Nanobody variants against the thioesterase YigI

The site on YigI, a bacterial medium/long-chain acyl-CoA thioesterase, poses a problem of mixed chemistry. Its N-terminal tail, helices and a neighbouring strand place acidic and amide side chains among aliphatic ones, so a binder has to cover nonpolar surface without stranding the polar groups beside it. Every structure and change in binding described here comes from a computational model that assesses predicted interfaces, and none is measured.

The target sequence is: MQPMTKDELIATITQYFNEHIPFNKLVGIQVVEVNKDEVTLQCKMKPELIGNTLQKILHGGVTATMLDVAGGLVALIHTIDRITDADPKEIQRKLRKIGTIDMRVDYLRGGRGEVFTAKAEVIRHGQKIAVTRMHLVNDRNQDIAVGTATYIVG

The starting nanobody is: EVQLLESGGGEVQPGGSLRLSCAASGFTFSDYAMSWYRQAPGKQREWVSYIAVNGLAFYAESVKGRFTISRDNAKNTLYLQMSSLRAEDTAVYYCAKGLDVLESLIRLEDHLVWGQGTLVTVKP

Residues are numbered sequentially along each chain, with no antibody numbering scheme. Each variant is made from and compared with the reference, the best design so far, which at first is the starting nanobody.

N54E, in CDR2, is predicted to weaken binding. In the reference, the asparagine hydrogen bonds to target Q30 and to the backbone of target V31, whereas the glutamate variant cannot be placed with confidence. Glutamate is longer, charged and unable to donate a hydrogen bond from its side chain, so it probably cannot reproduce the amide's fit.

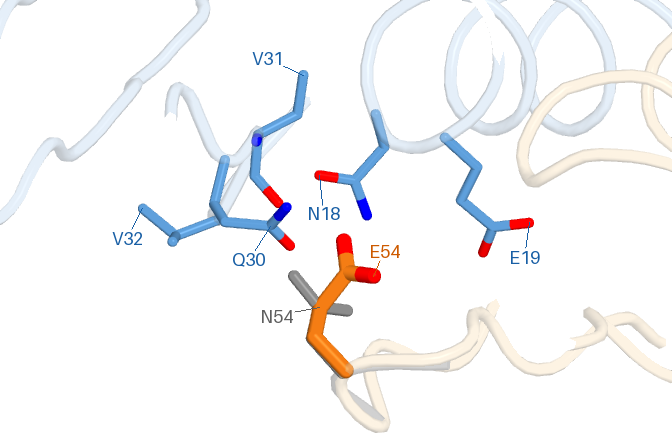
N54E overlaid on the reference pose near target Q30 and V31, with the old side chain in gray, the new one in orange and target residues in blue. In every panel, a dashed line is a polar contact in that particular model; only those that persist from model to model count as bonds in the text.

With L56F, also in CDR2, predicted affinity decreases. The leucine rests against V31 and V32 on the target strand, and the model finds no reliable arrangement once it becomes phenylalanine. Both side chains are nonpolar, which suggests that size and shape matter at this patch.

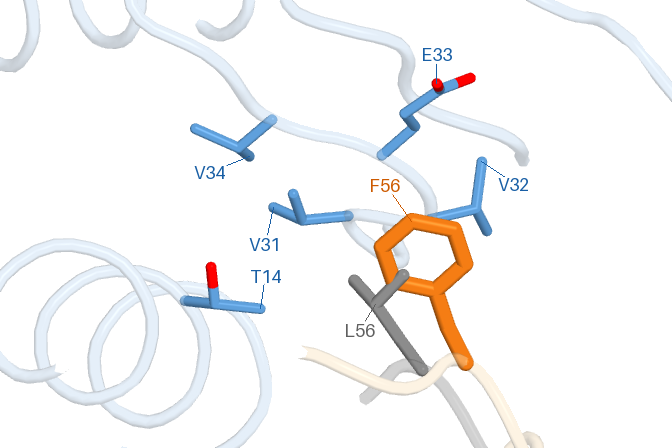
L56F beside target T14 and V31 to V34.

The CDR3 mutation L105H is predicted to be deleterious. The leucine lies against target M1 and L95, and a polar imidazole is plausibly a poorer partner for these greasy side chains. The variant's placement is too uncertain to say what the histidine touches.

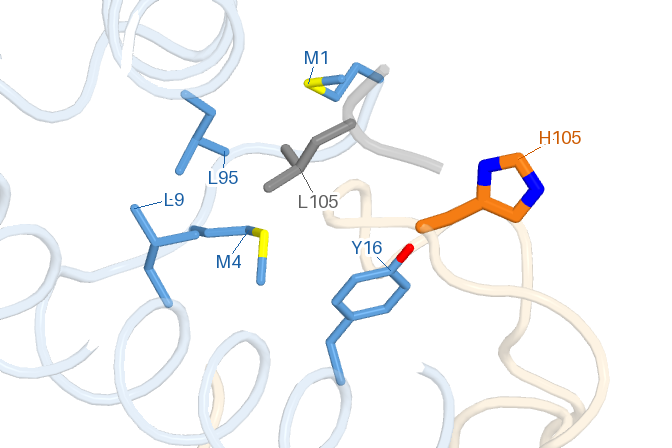
L105H overlaid on the reference pose, with target M1, M4, L9, Y16 and L95.

L99V, in CDR3, makes the nanobody less likely to bind, by the model. The leucine only grazes target Q15, and the valine variant yields no dependable complex. So slight a contact does not explain the loss, though a beta-branched residue might alter the shape of the loop.

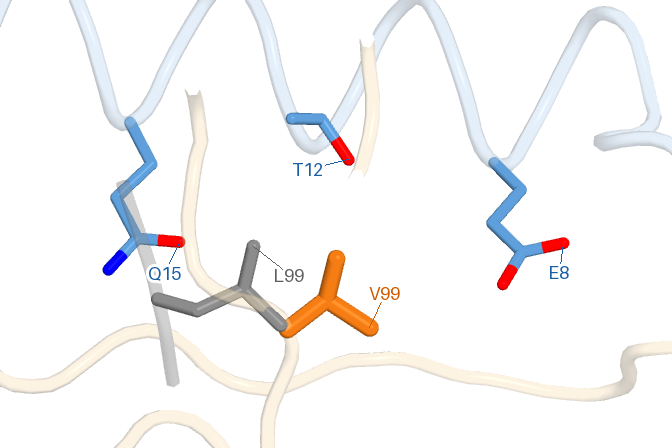
L99V with target E8, T12 and Q15.

Predicted binding is weaker with A52W, in CDR2. The alanine makes marginal contact with target N18, and with tryptophan the model settles on no trustworthy pose. A large, rigid indole may be more than the space against the target helix can hold.

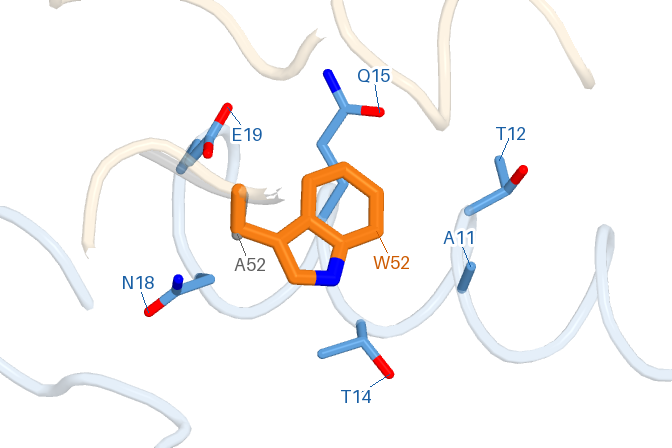
A52W overlaid on the reference pose, with target T14, Q15, N18 and E19.

With D110P, in CDR3, predicted affinity increases greatly, and this variant becomes the reference. The aspartate has no persistent contact with the target, while the proline lightly brushes target Q2, M4 and E8. The nanobody also shifts its position: binder V101 leaves target T12 for Q15, Y16 and H20, and binder L105 parts from target L95. The proline's own contacts seem too light to account for the gain. It more likely acts by restricting the loop's backbone, by removing a negative charge near target E8, or both.

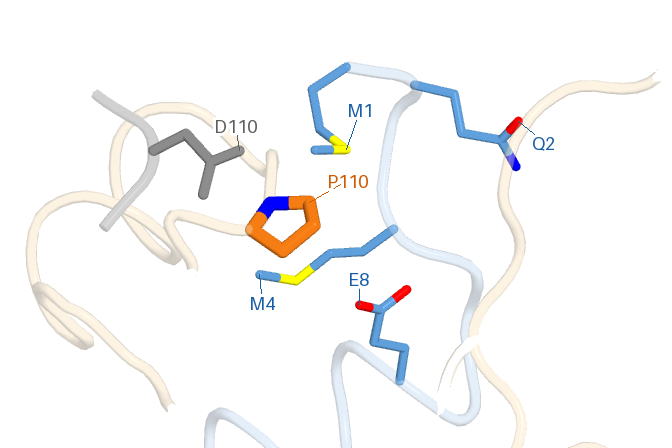
D110P with target M1, Q2, M4 and E8, the earlier binder overlaid on the variant's pose.

S104Q, in CDR3, is predicted to be neutral, and serine stays. The serine just reaches target M4. Glutamine keeps that faint contact and adds another with target T12, while binder L102 loses its packing against target Y16. Neither side chain appears to contribute much at this position.

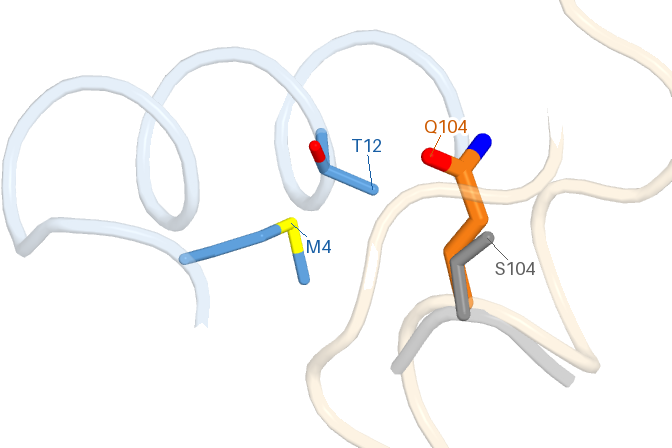
S104Q with target M4 and T12.

E109L, also in CDR3, leaves predicted binding about the same and is not carried forward. The glutamate skims the target's tail from M1 to M4, whereas leucine settles against target P3, and the nanobody's framework Q44 gains a hydrogen bond to target Q2. These added contacts bring no clear benefit.

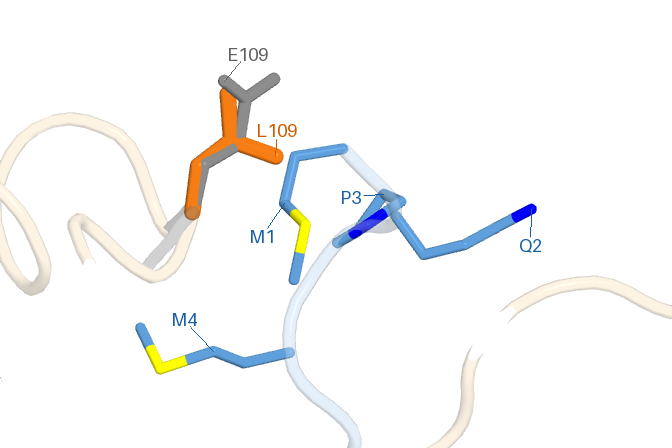
E109L with target M1, Q2, P3 and M4.

E109R, at the same position, is predicted to strengthen binding, and it joins D110P in the reference. In place of the glutamate's glancing contacts, arginine lies against target P3 and hydrogen bonds to the backbone of target M1. Binder Q44 again bonds to target Q2. Binder V53 gains packing and a backbone hydrogen bond with target Q15, which binder V101 no longer contacts. Leucine also removes the negative charge and reaches target P3, so the advantage probably lies in arginine's bond to the tail, its positive charge near an acidic surface, or the rearrangement around target Q15.

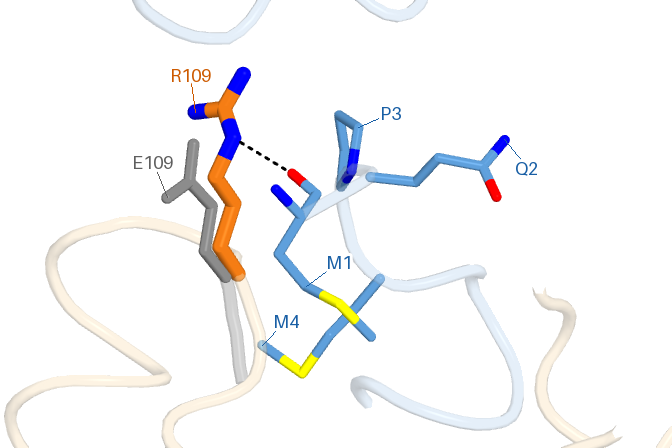
E109R with target M1, Q2, P3 and M4.

Predicted affinity decreases sharply with L105D, in CDR3. In the current reference, the leucine sits against T12, I13 and Y16 on the target helix, but aspartate manages only a faint contact with target Q92. The pose moves, and the hydrogen bonds from binder Q44 to target Q2 and from binder V53 to target Q15 are lost. New packing against target M1 and I10 does not compensate. The likely cause is the cost of burying a carboxylate on a largely nonpolar patch.

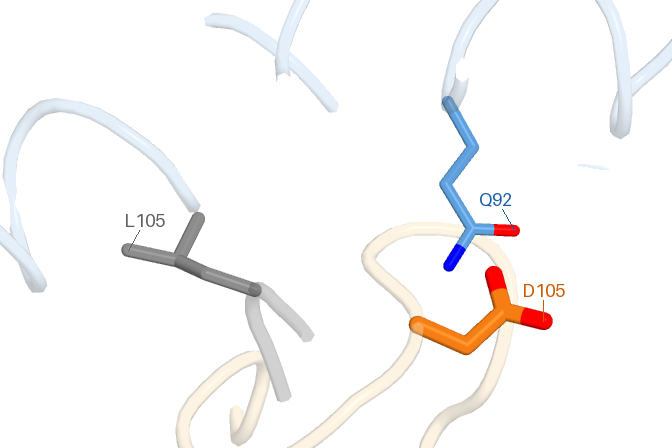
L105D with target Q92, the earlier binder overlaid on the variant's pose.

N54Y, in CDR2, is predicted to be strongly deleterious. The asparagine's hydrogen bonds to target Q30 and the V31 backbone disappear, and tyrosine finds no lasting contact in their place. Binder V53 also releases target Q15, though binder V101 regains it. Together with N54E, this points to a position that needs a small amide of the proper reach.

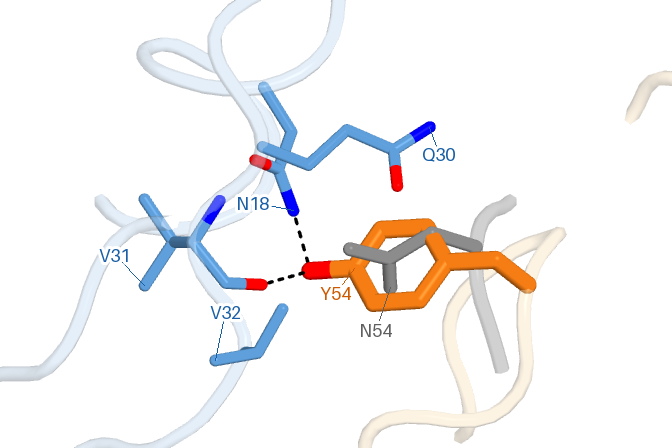
N54Y with target N18, Q30, V31 and V32.

By the model, the CDR2 variant L56R is far less likely to bind. The leucine spans target V31, V32 and E33. Arginine still lies against V32, hydrogen bonds to its backbone and forms a salt bridge with E33, and the nanobody framework picks up contacts too. However, binder N54 loses its bond to the target V31 backbone, and binder V53 loses its hold on target Q15. An exposed salt bridge may be poor payment for disturbing the neighbouring CDR2 residues, and as with phenylalanine, the larger side chain seems to fit less well than leucine.

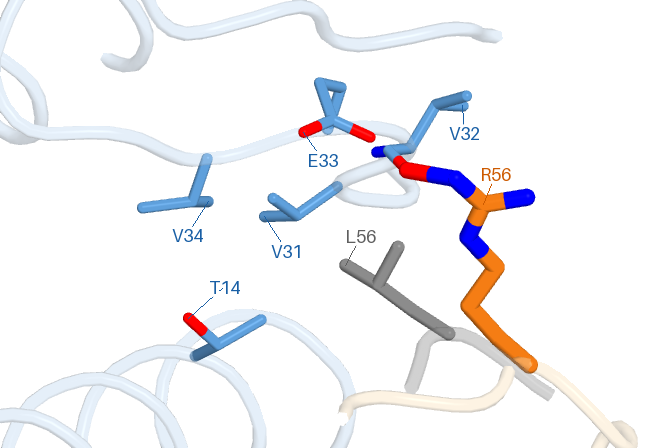
L56R with target T14 and V31 to V34.

L105N, in CDR3, is predicted to weaken binding greatly. Asparagine gives up the leucine's packing against target T12, I13 and Y16 and makes no stable contact of its own. The nanobody shifts, its Q44 and V53 losing their hydrogen bonds to the target, while its K64 gains a salt bridge to target D7. Since asparagine is neutral, charge alone cannot explain the pattern here. Histidine, aspartate and asparagine all fare worse, which implies a need for a nonpolar side chain.

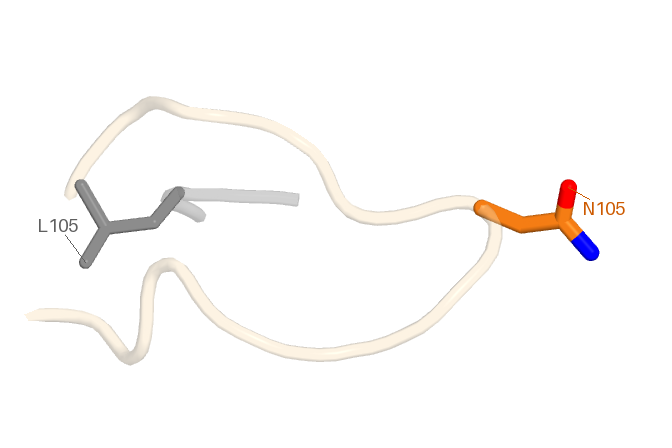
L105N, with the earlier binder overlaid on the variant's pose.

Predicted binding is much weaker with L108P, in CDR3. The leucine nestles among target L9, P88, I91 and Q92 while its backbone hydrogen bonds to that of target M4. Proline retains none of this, and binder V53 comes away from target Q15 and E19. Proline lacks both a backbone NH and leucine's reach, and it may also bend the loop; this variant cannot separate those effects.

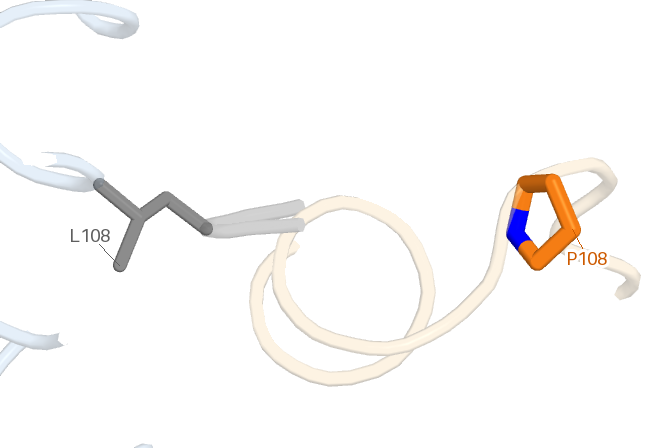
L108P, with the earlier binder overlaid on the variant's pose.

F58H, in CDR2, decreases predicted affinity. The phenylalanine covers target A11, T14 and V34, bridging helix and strand. Histidine keeps the helix contacts but loses V34, presumably because its smaller, more polar ring is less suited to reaching and covering the valine.

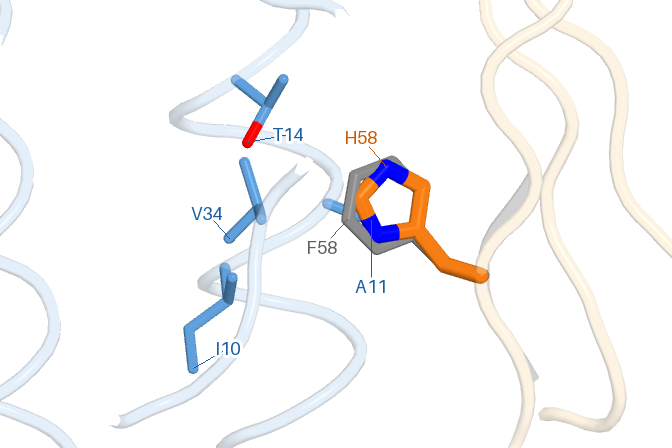
F58H with target I10, A11, T14 and V34.

A52L, in CDR2, is predicted to be beneficial and is carried into the reference. Where alanine now only grazes target Q15, leucine packs against both T14 and Q15. Around it, binder Y50 gains a hydrogen bond to target Q15, binder V101 returns to that residue, and binder V53 leaves it to make a backbone hydrogen bond with target E19. A medium-sized aliphatic side chain appears to fill a space that tryptophan may overfill, although A52W is assessed in a different background.

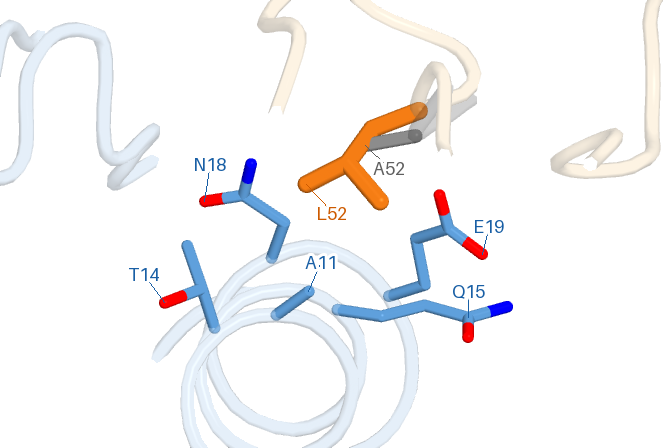
A52L with target A11, T14, Q15, N18 and E19.

The best design overall is A52L/E109R/D110P. Its predicted binding is much stronger than that of the starting nanobody, and its interface is modelled with confidence.

Its sequence is: EVQLLESGGGEVQPGGSLRLSCAASGFTFSDYAMSWYRQAPGKQREWVSYILVNGLAFYAESVKGRFTISRDNAKNTLYLQMSSLRAEDTAVYYCAKGLDVLESLIRLRPHLVWGQGTLVTVKP

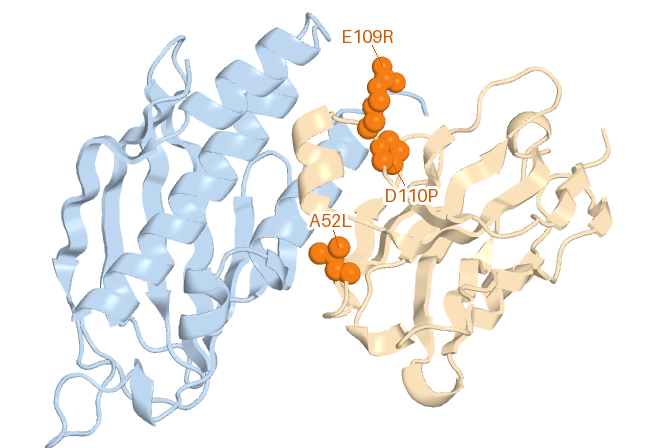
The whole final complex, with the target in pale blue, the binder in pale orange and the side chains that differ from the start as orange spheres.

The predictions favor a binder whose CDR2 fits closely across the target's helix and strand. That means leucine at 52 against target T14 and Q15, asparagine at 54 to bond with target Q30 and the V31 backbone, leucine at 56 over target V31 and V32, and phenylalanine at 58 reaching target V34. Binder Y37, W47 and Y50 also line the helix in the model, though no variant tests them.

In CDR3, the predictions favor leucine at 105 against target T12, I13 and Y16, and leucine at 108 among target L9, P88 and I91, with its backbone free to pair with target M4. Beside the target's tail they prefer arginine at 109 and proline at 110 to the acidic residues, while position 104 accepts serine or glutamine. They argue against polar residues at 105, proline at 108, valine at 99, histidine at 58, tryptophan at 52 and larger side chains at 54 or 56, even when the replacement offers a new salt bridge.